The target was a bacterial SprT-like domain-containing protein.

Target sequence: MKPTQETYSALQTAYEHFNLELFGGALPECLITLQRKEKRVLGYFGSNRFEEIGSGQRTDEIAMNPQHFKSREMMETLSTLAHEMAHQWQAHFGTPSRKAYHNGEWADKMESIGLMPSNTGEPGGNRTGQQMTHYIVPGGLFERVCMGLLSGGFKLVWGEIVAELEGGQGGGNRGGNGKRKATRVKFTCPACGANAWGKPDLKLICGGCLVPMETET

Starting binder sequence: MITLNAKAERYYEVNDENQYSIAYADTFEEAEEFGEEFAEDNGDYYFIIEITAEEAADAPGVVLEEIQ

Predicted structure:
């Protein structure tokens, strides 16, 4: 067995399959890396991150976090790759936002390939924002294309040994985050319905109605 | 990766009505820009909350760096 060859050959196979079947073969070559810097990040895309020694020709990076390969279903892990390829598509053919913000253009592309944007990873989440993930649309294009790959015997066979693992992201795909910060609560004016958010022990008065604002319990 | 200026005077978090984070920013103007983009794309309200440098640095995928 040759773990390096097995790992990178598998990633390249998946990339080429998704490029052809989800992106019409339009994506340029890129360098796929294994990156473990942030436990909460499943993968990321970096435009023009590598330069060929001598020629100076540049290529993009798609990073996959191997800390998640063992704990996730194979199709979910492969959907992370396709998620980052949507960023690659946007970098070459669209208008990316800044500071890792996933915009409406990216969200539309994800939907077109059968990956529904969701900040929680569940139906009904936000489709845009800095900390985004997705879910696989049942019966959608990604699921069918990925099943074609898997039915051919495709496997990622090597994953990092970790004691505990939770997904997250800071510029690419992120595991779900279904909990909001517990230190802030909603205050509502009972007269006009105006809302404010703050620490639970605040005493707030609605400036327009001059009545105390009420908290949700 | 969300890179914010380590020397910023103030930091901001843009949230939805359920207190999920939409964006982090190191100027109010940028927070407004992210909020307006979110509202256009999702049809929902957003809220801008001032946060500390420690709170920003603790957020997933956020790093504070000196920016020229």
């Amino acid at each position: 067995m040759k773990p390096t060859q097995e790992t990178y050959s598998a990633l390249q196979t998946a990339y080429e399959h998704f490029n052809l079947e989800l992106f019409g073969g339009a994506l340029p070559e890129c360098l796929i890396t294994l990156q473990r810097k942030e436990k909460r990040v499943l993968g990321y895309f970096g435009s023009n991150r590598f330069e060929e020694i001598g020629s100076g020709q540049r290529t993009d990076e798609i990073a996959m976090n191997p800390q998640h390969f063992k704990s996730r279903e194979m199709m979910e892990t492969l959907s992370t790759l396709a998620h980052e390829m949507a960023h690659q598509w946007q970098a070459h053919f669209g208008t990316p936002s800044r500071k890792a913000y996933h915009n409406g253009e990216w969200a539309d592309k994800m939907e077109s390939i059968g990956l529904m944007p969701s900040n929680t990873g569940e139906p009904g989440g936000n489709r845009t924002g800095q900390q985004m993930t997705h879910y696989i649309v049942p019966g959608g294009l990604f699921e069918r294309v990925c099943m074609g790959l898997l039915s051919g015997g495709f496997k990622l066979v090597w994953g990092e040994i970790v004691a505990e693992l939770e997904g997250g992201q800071g510029g690419g795909n992120r595991g779900g985050n279904g909990k909001r910060k517990a230190t802030r609560v909603k205050f509502t004016c009972p007269a006009c319905g105006a809302n404010a958010w703050g620490k639970p022990d605040l005493k707030l008065i609605c400036g327009g109605c001059l009545v105390p604002m009420e908290t949700e319990t | 990766m969300i890179t914010l200026n380590a020397k910023a005077e103030r930091y901001y978090e843009v949230n939805d009505e359920n207190q999920y984070s939409i964006a982090y920013a190191d100027t109010f103007e940028e927070a407004e820009e992210f909020g307006e983009e979110f509202a256009e794309d999702n049809g929902d309200y957003y809220f801008i909350i001032e946060i500390t440098a420690e709170e920003a640095a603790d957020a997933p995928g956020v790093v504070l760096e000196e920016i020229q």

All structures here were computed, and the effects on binding are predictions that have not been tested by experiment.

The first mutant, Y to F at position 20 of the binder, was predicted to be neutral. This loop residue rested against the target's T120 with either ring, and phenylalanine also reached target G176. The hydroxyl apparently contributed little, and the starting binder remained the parent sequence.

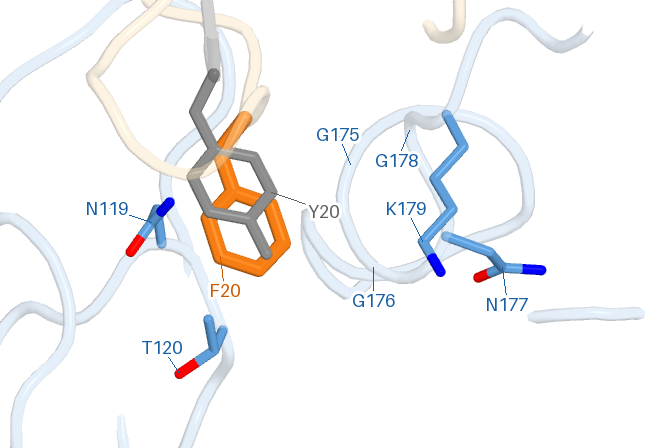
Y to F at position 20, with the old side chain in gray, the new one in orange and target residues, including T120 and G176, in blue. In every panel, a dashed line is a polar contact in that particular model; some don't hold up in repeat predictions, and the text doesn't count them.

Changing E to I at position 17 and Q to F at position 19 was also expected to make little difference. The binder loop lost a marginal contact between position 17 and target W197, while F19 kept the glutamine's packing against W197 but not against target R180. The extra hydrophobic surface brought no evident return, and neither substitution was kept.

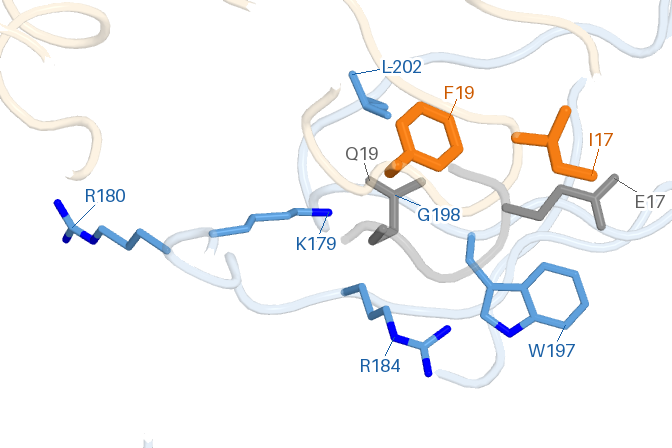
E to I at position 17 and Q to F at position 19, near target R180, R184 and W197.

E to N at position 30 was predicted to be strongly deleterious. From the binder's first helix, E30 had formed salt bridges with target R98 and K99, and the mutant could not be placed reliably on the target. Asparagine is shorter and uncharged, so the loss of that pairing was the likely cause.

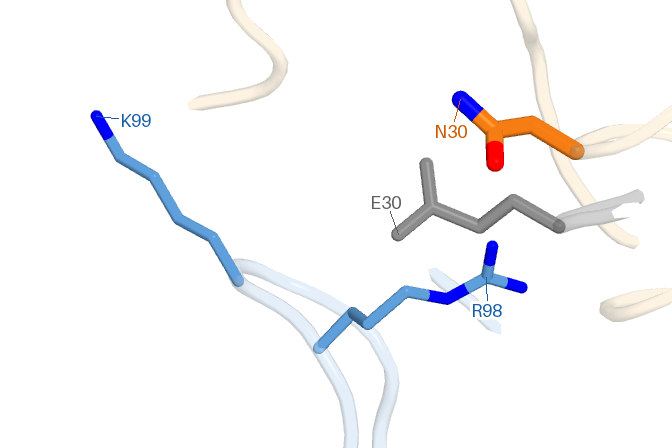
E to N at position 30, beside target R98 and K99.

A mutant combining I to Y at position 2, N to Y at position 15 and I to M at position 22 was inferior by the score. Among these strand residues, Y2 added hydrogen bonds to target Q130 and Q131, Y15 lay against target R184 and W197 and bonded to the latter's backbone, and M22 retained the backbone bond to Q130. However, the packing of I22 against target Y101 disappeared. That loss may have outweighed the gains, although the substitutions were not tested separately.

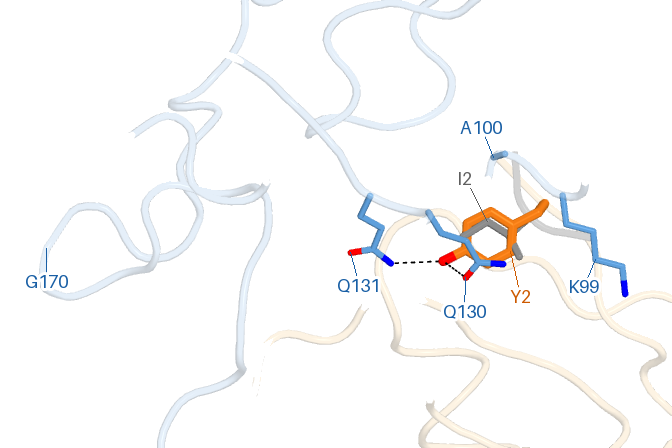
I to Y at position 2, with target K99, A100, Q130 and Q131.

I to Y at position 2, this time with F to N at position 38 and F to Y at position 47, was expected to hurt badly. In the parent sequence, I2, F38 and F47 had touched target Q130, N126 and W197, respectively. The mutant gave no trustworthy complex, so the loss of the ring at position 38 in the first helix was only a suspect.

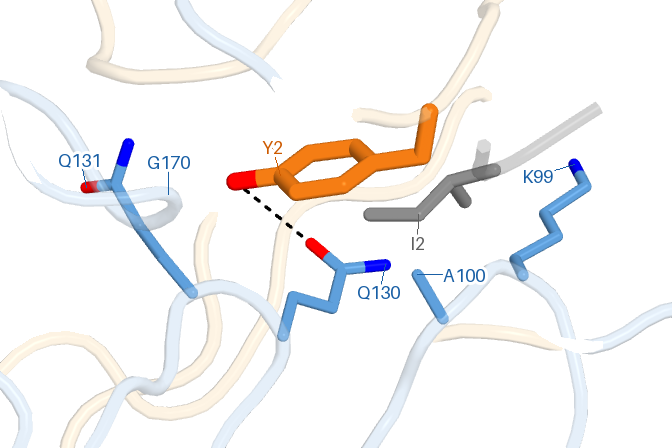
I to Y at position 2, shown among target K99, Q130, Q131 and G170.

Q to D at position 19 was predicted to be beneficial. The glutamine had leaned on target R180 and W197, whereas aspartate kept the W197 contact and formed a salt bridge with target R184. A negative charge seemed to suit this arginine-rich stretch in a way that the earlier phenylalanine had not. This mutant became the parent sequence.

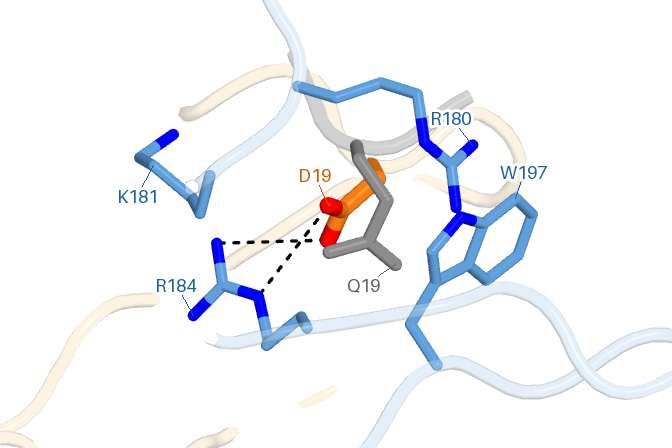
Q to D at position 19, with target R180, K181, R184 and W197.

The next mutant carried I to T at position 2, N to D at position 42 and D to E at position 58, and it was superior by the score. T2 stayed against target Q130 and added a hydrogen bond to the backbone of target K99. In the first helix, D42 preserved the asparagine's hydrogen bond to target T128, gained one to the backbone of target R127 and packed against both residues. Position 58, in the second helix, had no lasting contact before or after. The new hydrogen bonds offered a plausible explanation, and all three substitutions were carried forward.

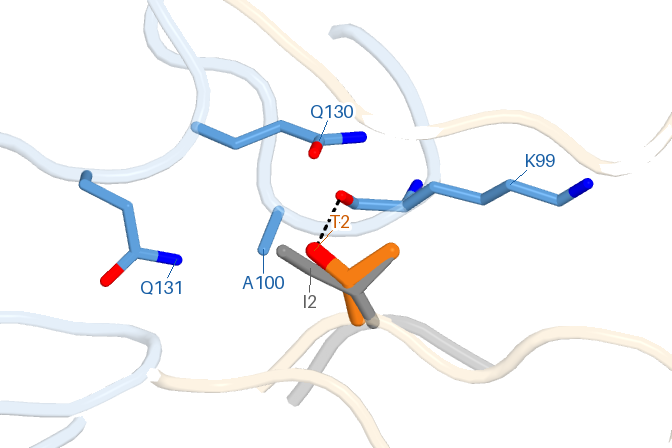
I to T at position 2, next to target K99, A100 and Q130.

Together, L to E at position 4, D to E at position 19 and F to Y at position 38 were predicted to be highly deleterious. L4 had rested on target K99, D19 had paired with target R184, and F38 had met target N126. The mutant's placement was too uncertain to show whether the new charge, the longer acid or the added hydroxyl was responsible.

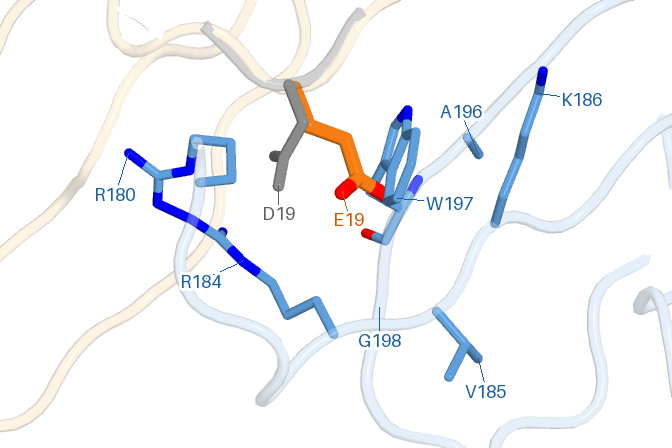
D to E at position 19, overlaid on the parent's pose near target R180, R184 and W197.

F to W at position 38 with D to E at position 42 was expected to hurt. The larger ring contacted target T128 in place of N126, while E42 lost the aspartate's hydrogen bonds and only grazed target R127 and T128. These positions lie a helical turn apart, and enlarging both probably spoiled the fit against that target loop.

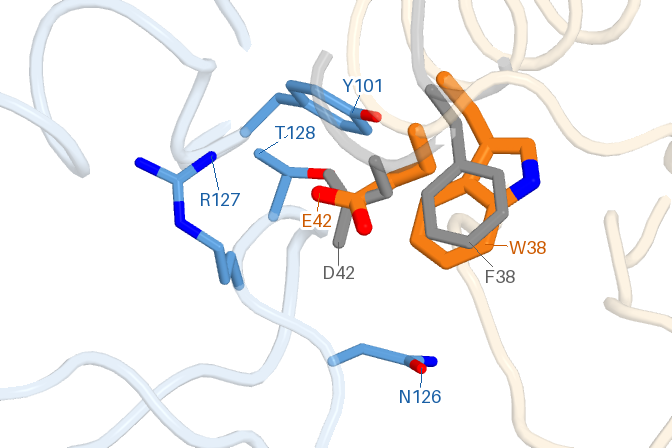
F to W at position 38 and D to E at position 42, with target Y101, N126, R127 and T128.

N to I at position 15 with Y to E at position 20 was expected to help. N15 had only brushed target R184, but isoleucine settled against target W197, a natural partner for a nonpolar side chain. E20 gave up packing on target T120 and G178 for glancing contacts that included target K179 and R180, where its charge may have been favorable. Nearby, binder F47 gained contact with W197, and binder E17 traded its bonds to target N195 and W197 for a backbone hydrogen bond to target K186. Both substitutions entered the parent sequence, with their separate contributions unresolved.

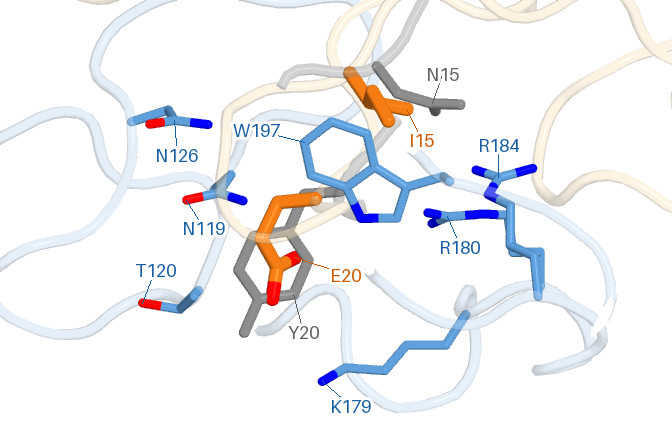
N to I at position 15 and Y to E at position 20, with target T120, K179, R180, R184 and W197.

Reverting D to N at position 42 was predicted to be deleterious. Asparagine still hydrogen-bonded to target T128, but lost the packing and the bonds to the backbone of target R127 and T128. Since the two side chains are nearly the same size, this single substitution pointed to the carboxylate, a good acceptor for backbone amides. D42 stayed.

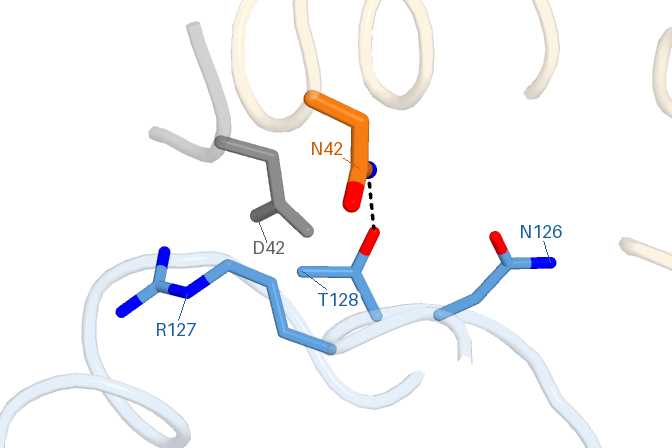
D to N at position 42, beside target N126, R127 and T128.

T to Q at position 3 with D to W at position 19 was inferior by the score. Position 3, in the first strand, hardly reached target K99 in either form. W19 still lay against target R184 and W197, but the salt bridges to target R180 and R184 were gone, as was the backbone bond to R180. Aromatic bulk appeared to be a poor replacement for charge here.

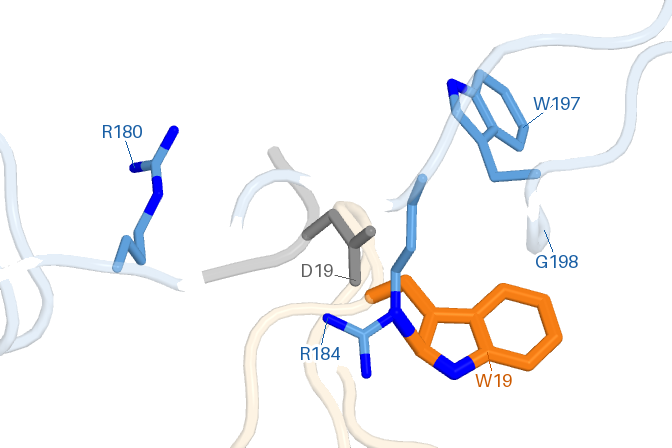
D to W at position 19, with target R180, R184 and W197.

A mutant with D to E at position 16, N to Y at position 18 and F to L at position 34 was expected to hurt severely. In the parent's loop, D16 had hydrogen-bonded to target N126 and N18 had no regular partner, while the helical F34 had packed against target R98 and Y101. Losing that ring or disturbing the hydrogen bond could have mattered, but no dependable binding geometry emerged to decide the point.

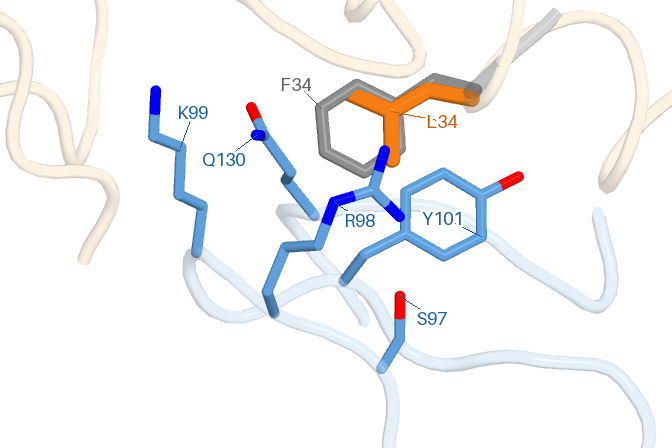
F to L at position 34, overlaid on the parent's pose near target R98, Y101 and Q130.

E to A at position 20, A to L at position 23 and I to P at position 51 gave a mutant that was far inferior by the score. A20 remained peripheral, L23 touched target Y101 and Q130 as alanine had, and P51 lost a faint contact with target R184. The whole binder moved, separating its T2 from target K99 and Q130 and its E37 from Y101. Leucine may have crowded a tight site, or proline, which lacks an amide hydrogen, may have disrupted the fourth strand.

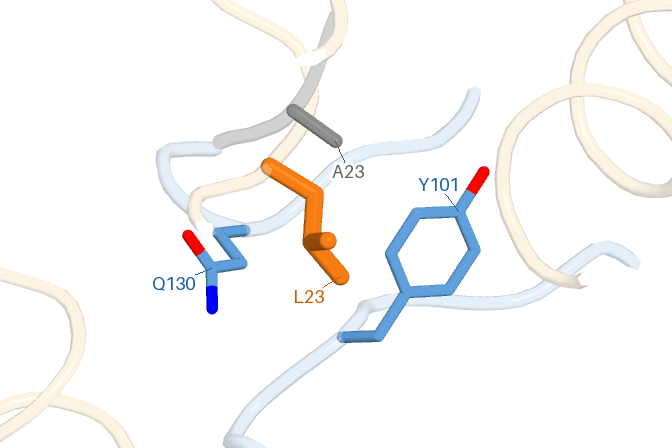
A to L at position 23, with target Y101 and Q130.

I to A at position 49 was predicted to be deleterious. From the fourth strand, isoleucine had reached target W197, whereas alanine made no sustained contact. Binder I15 and D19 also came away from W197, although binder E17 now touched it, suggesting that I49 helped organize the cluster around the tryptophan.

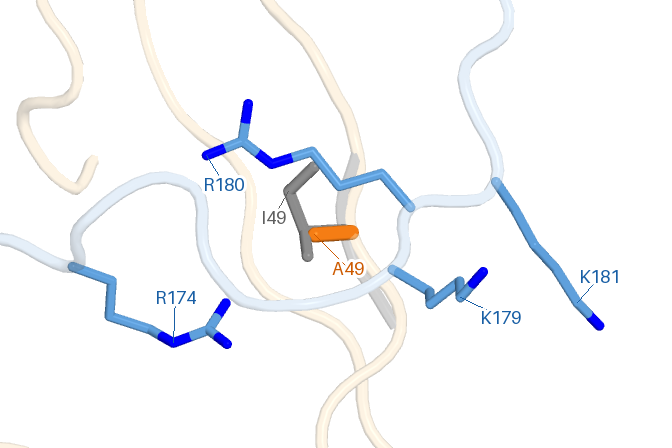
I to A at position 49, with the parent laid onto the mutant's pose near target R174, K179, R180 and K181.

Combining Y to F at position 24, D to N at position 42 and P to E at position 60 was expected to hurt. F24 kept its strand's backbone hydrogen bond to target Q130. Loop residue E60 exchanged the proline's contacts with target G178, K179 and R180 for others, including a salt bridge with target R40. N42 lost the packing on target R127 and T128 and the bond to the T128 backbone. Having been unfavorable alone, that substitution was the likeliest cause, and the parent sequence was retained.

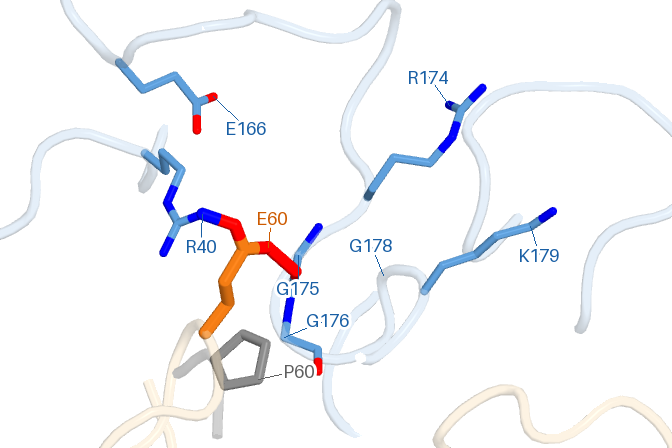
P to E at position 60, with target R40, G175, G176, G178 and K179.

The best design therefore carried T2, I15, D19, E20, D42 and E58. It was far superior to the starting binder by the score, and its interface was modeled with confidence.

Final binder sequence: MTTLNAKAERYYEVIDENDESIAYADTFEEAEEFGEEFAEDDGDYYFIIEITAEEAAEAPGVVLEEIQ

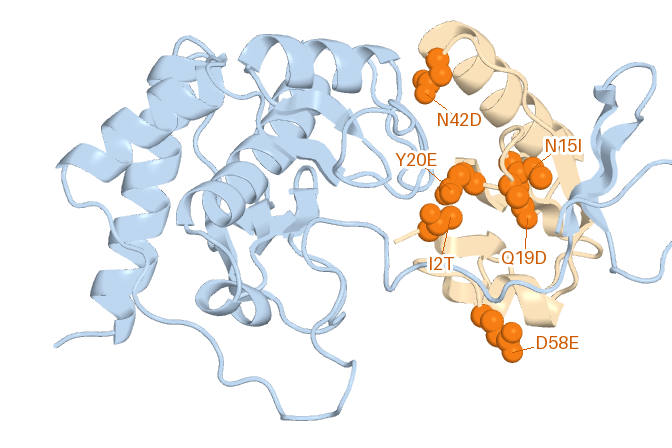
The final complex, with the target in pale blue, the binder in pale orange and side chains that differ from the start as orange spheres.

Overall, the predictions favored a binder that met the target's basic loops with well-placed acids. The clearest evidence, from single substitutions, supported E30 against target R98 and K99, D19 against target R180 and R184, and D42 against the backbone of target R127 and T128. In the final model, binder E13, D26, E33 and E58 made further salt bridges, although none was tested alone. Around target W197, the predictions favored a substantial nonpolar side chain at binder position 49, and probably at 15.

Less directly, they supported a small polar residue at binder position 2, phenylalanines at 34 and 38, and I22 and a small A23 against target Y101, on the strand whose backbone bonded to target Q130. Binder position 20 was comparatively tolerant. The changes to avoid were neutralizing the key acids and trimming I49, and possibly also lengthening the aspartates, enlarging positions 23 or 38, or putting proline in a strand. Added contacts were generally not predicted to help when the same mutant gave up one of these central interactions.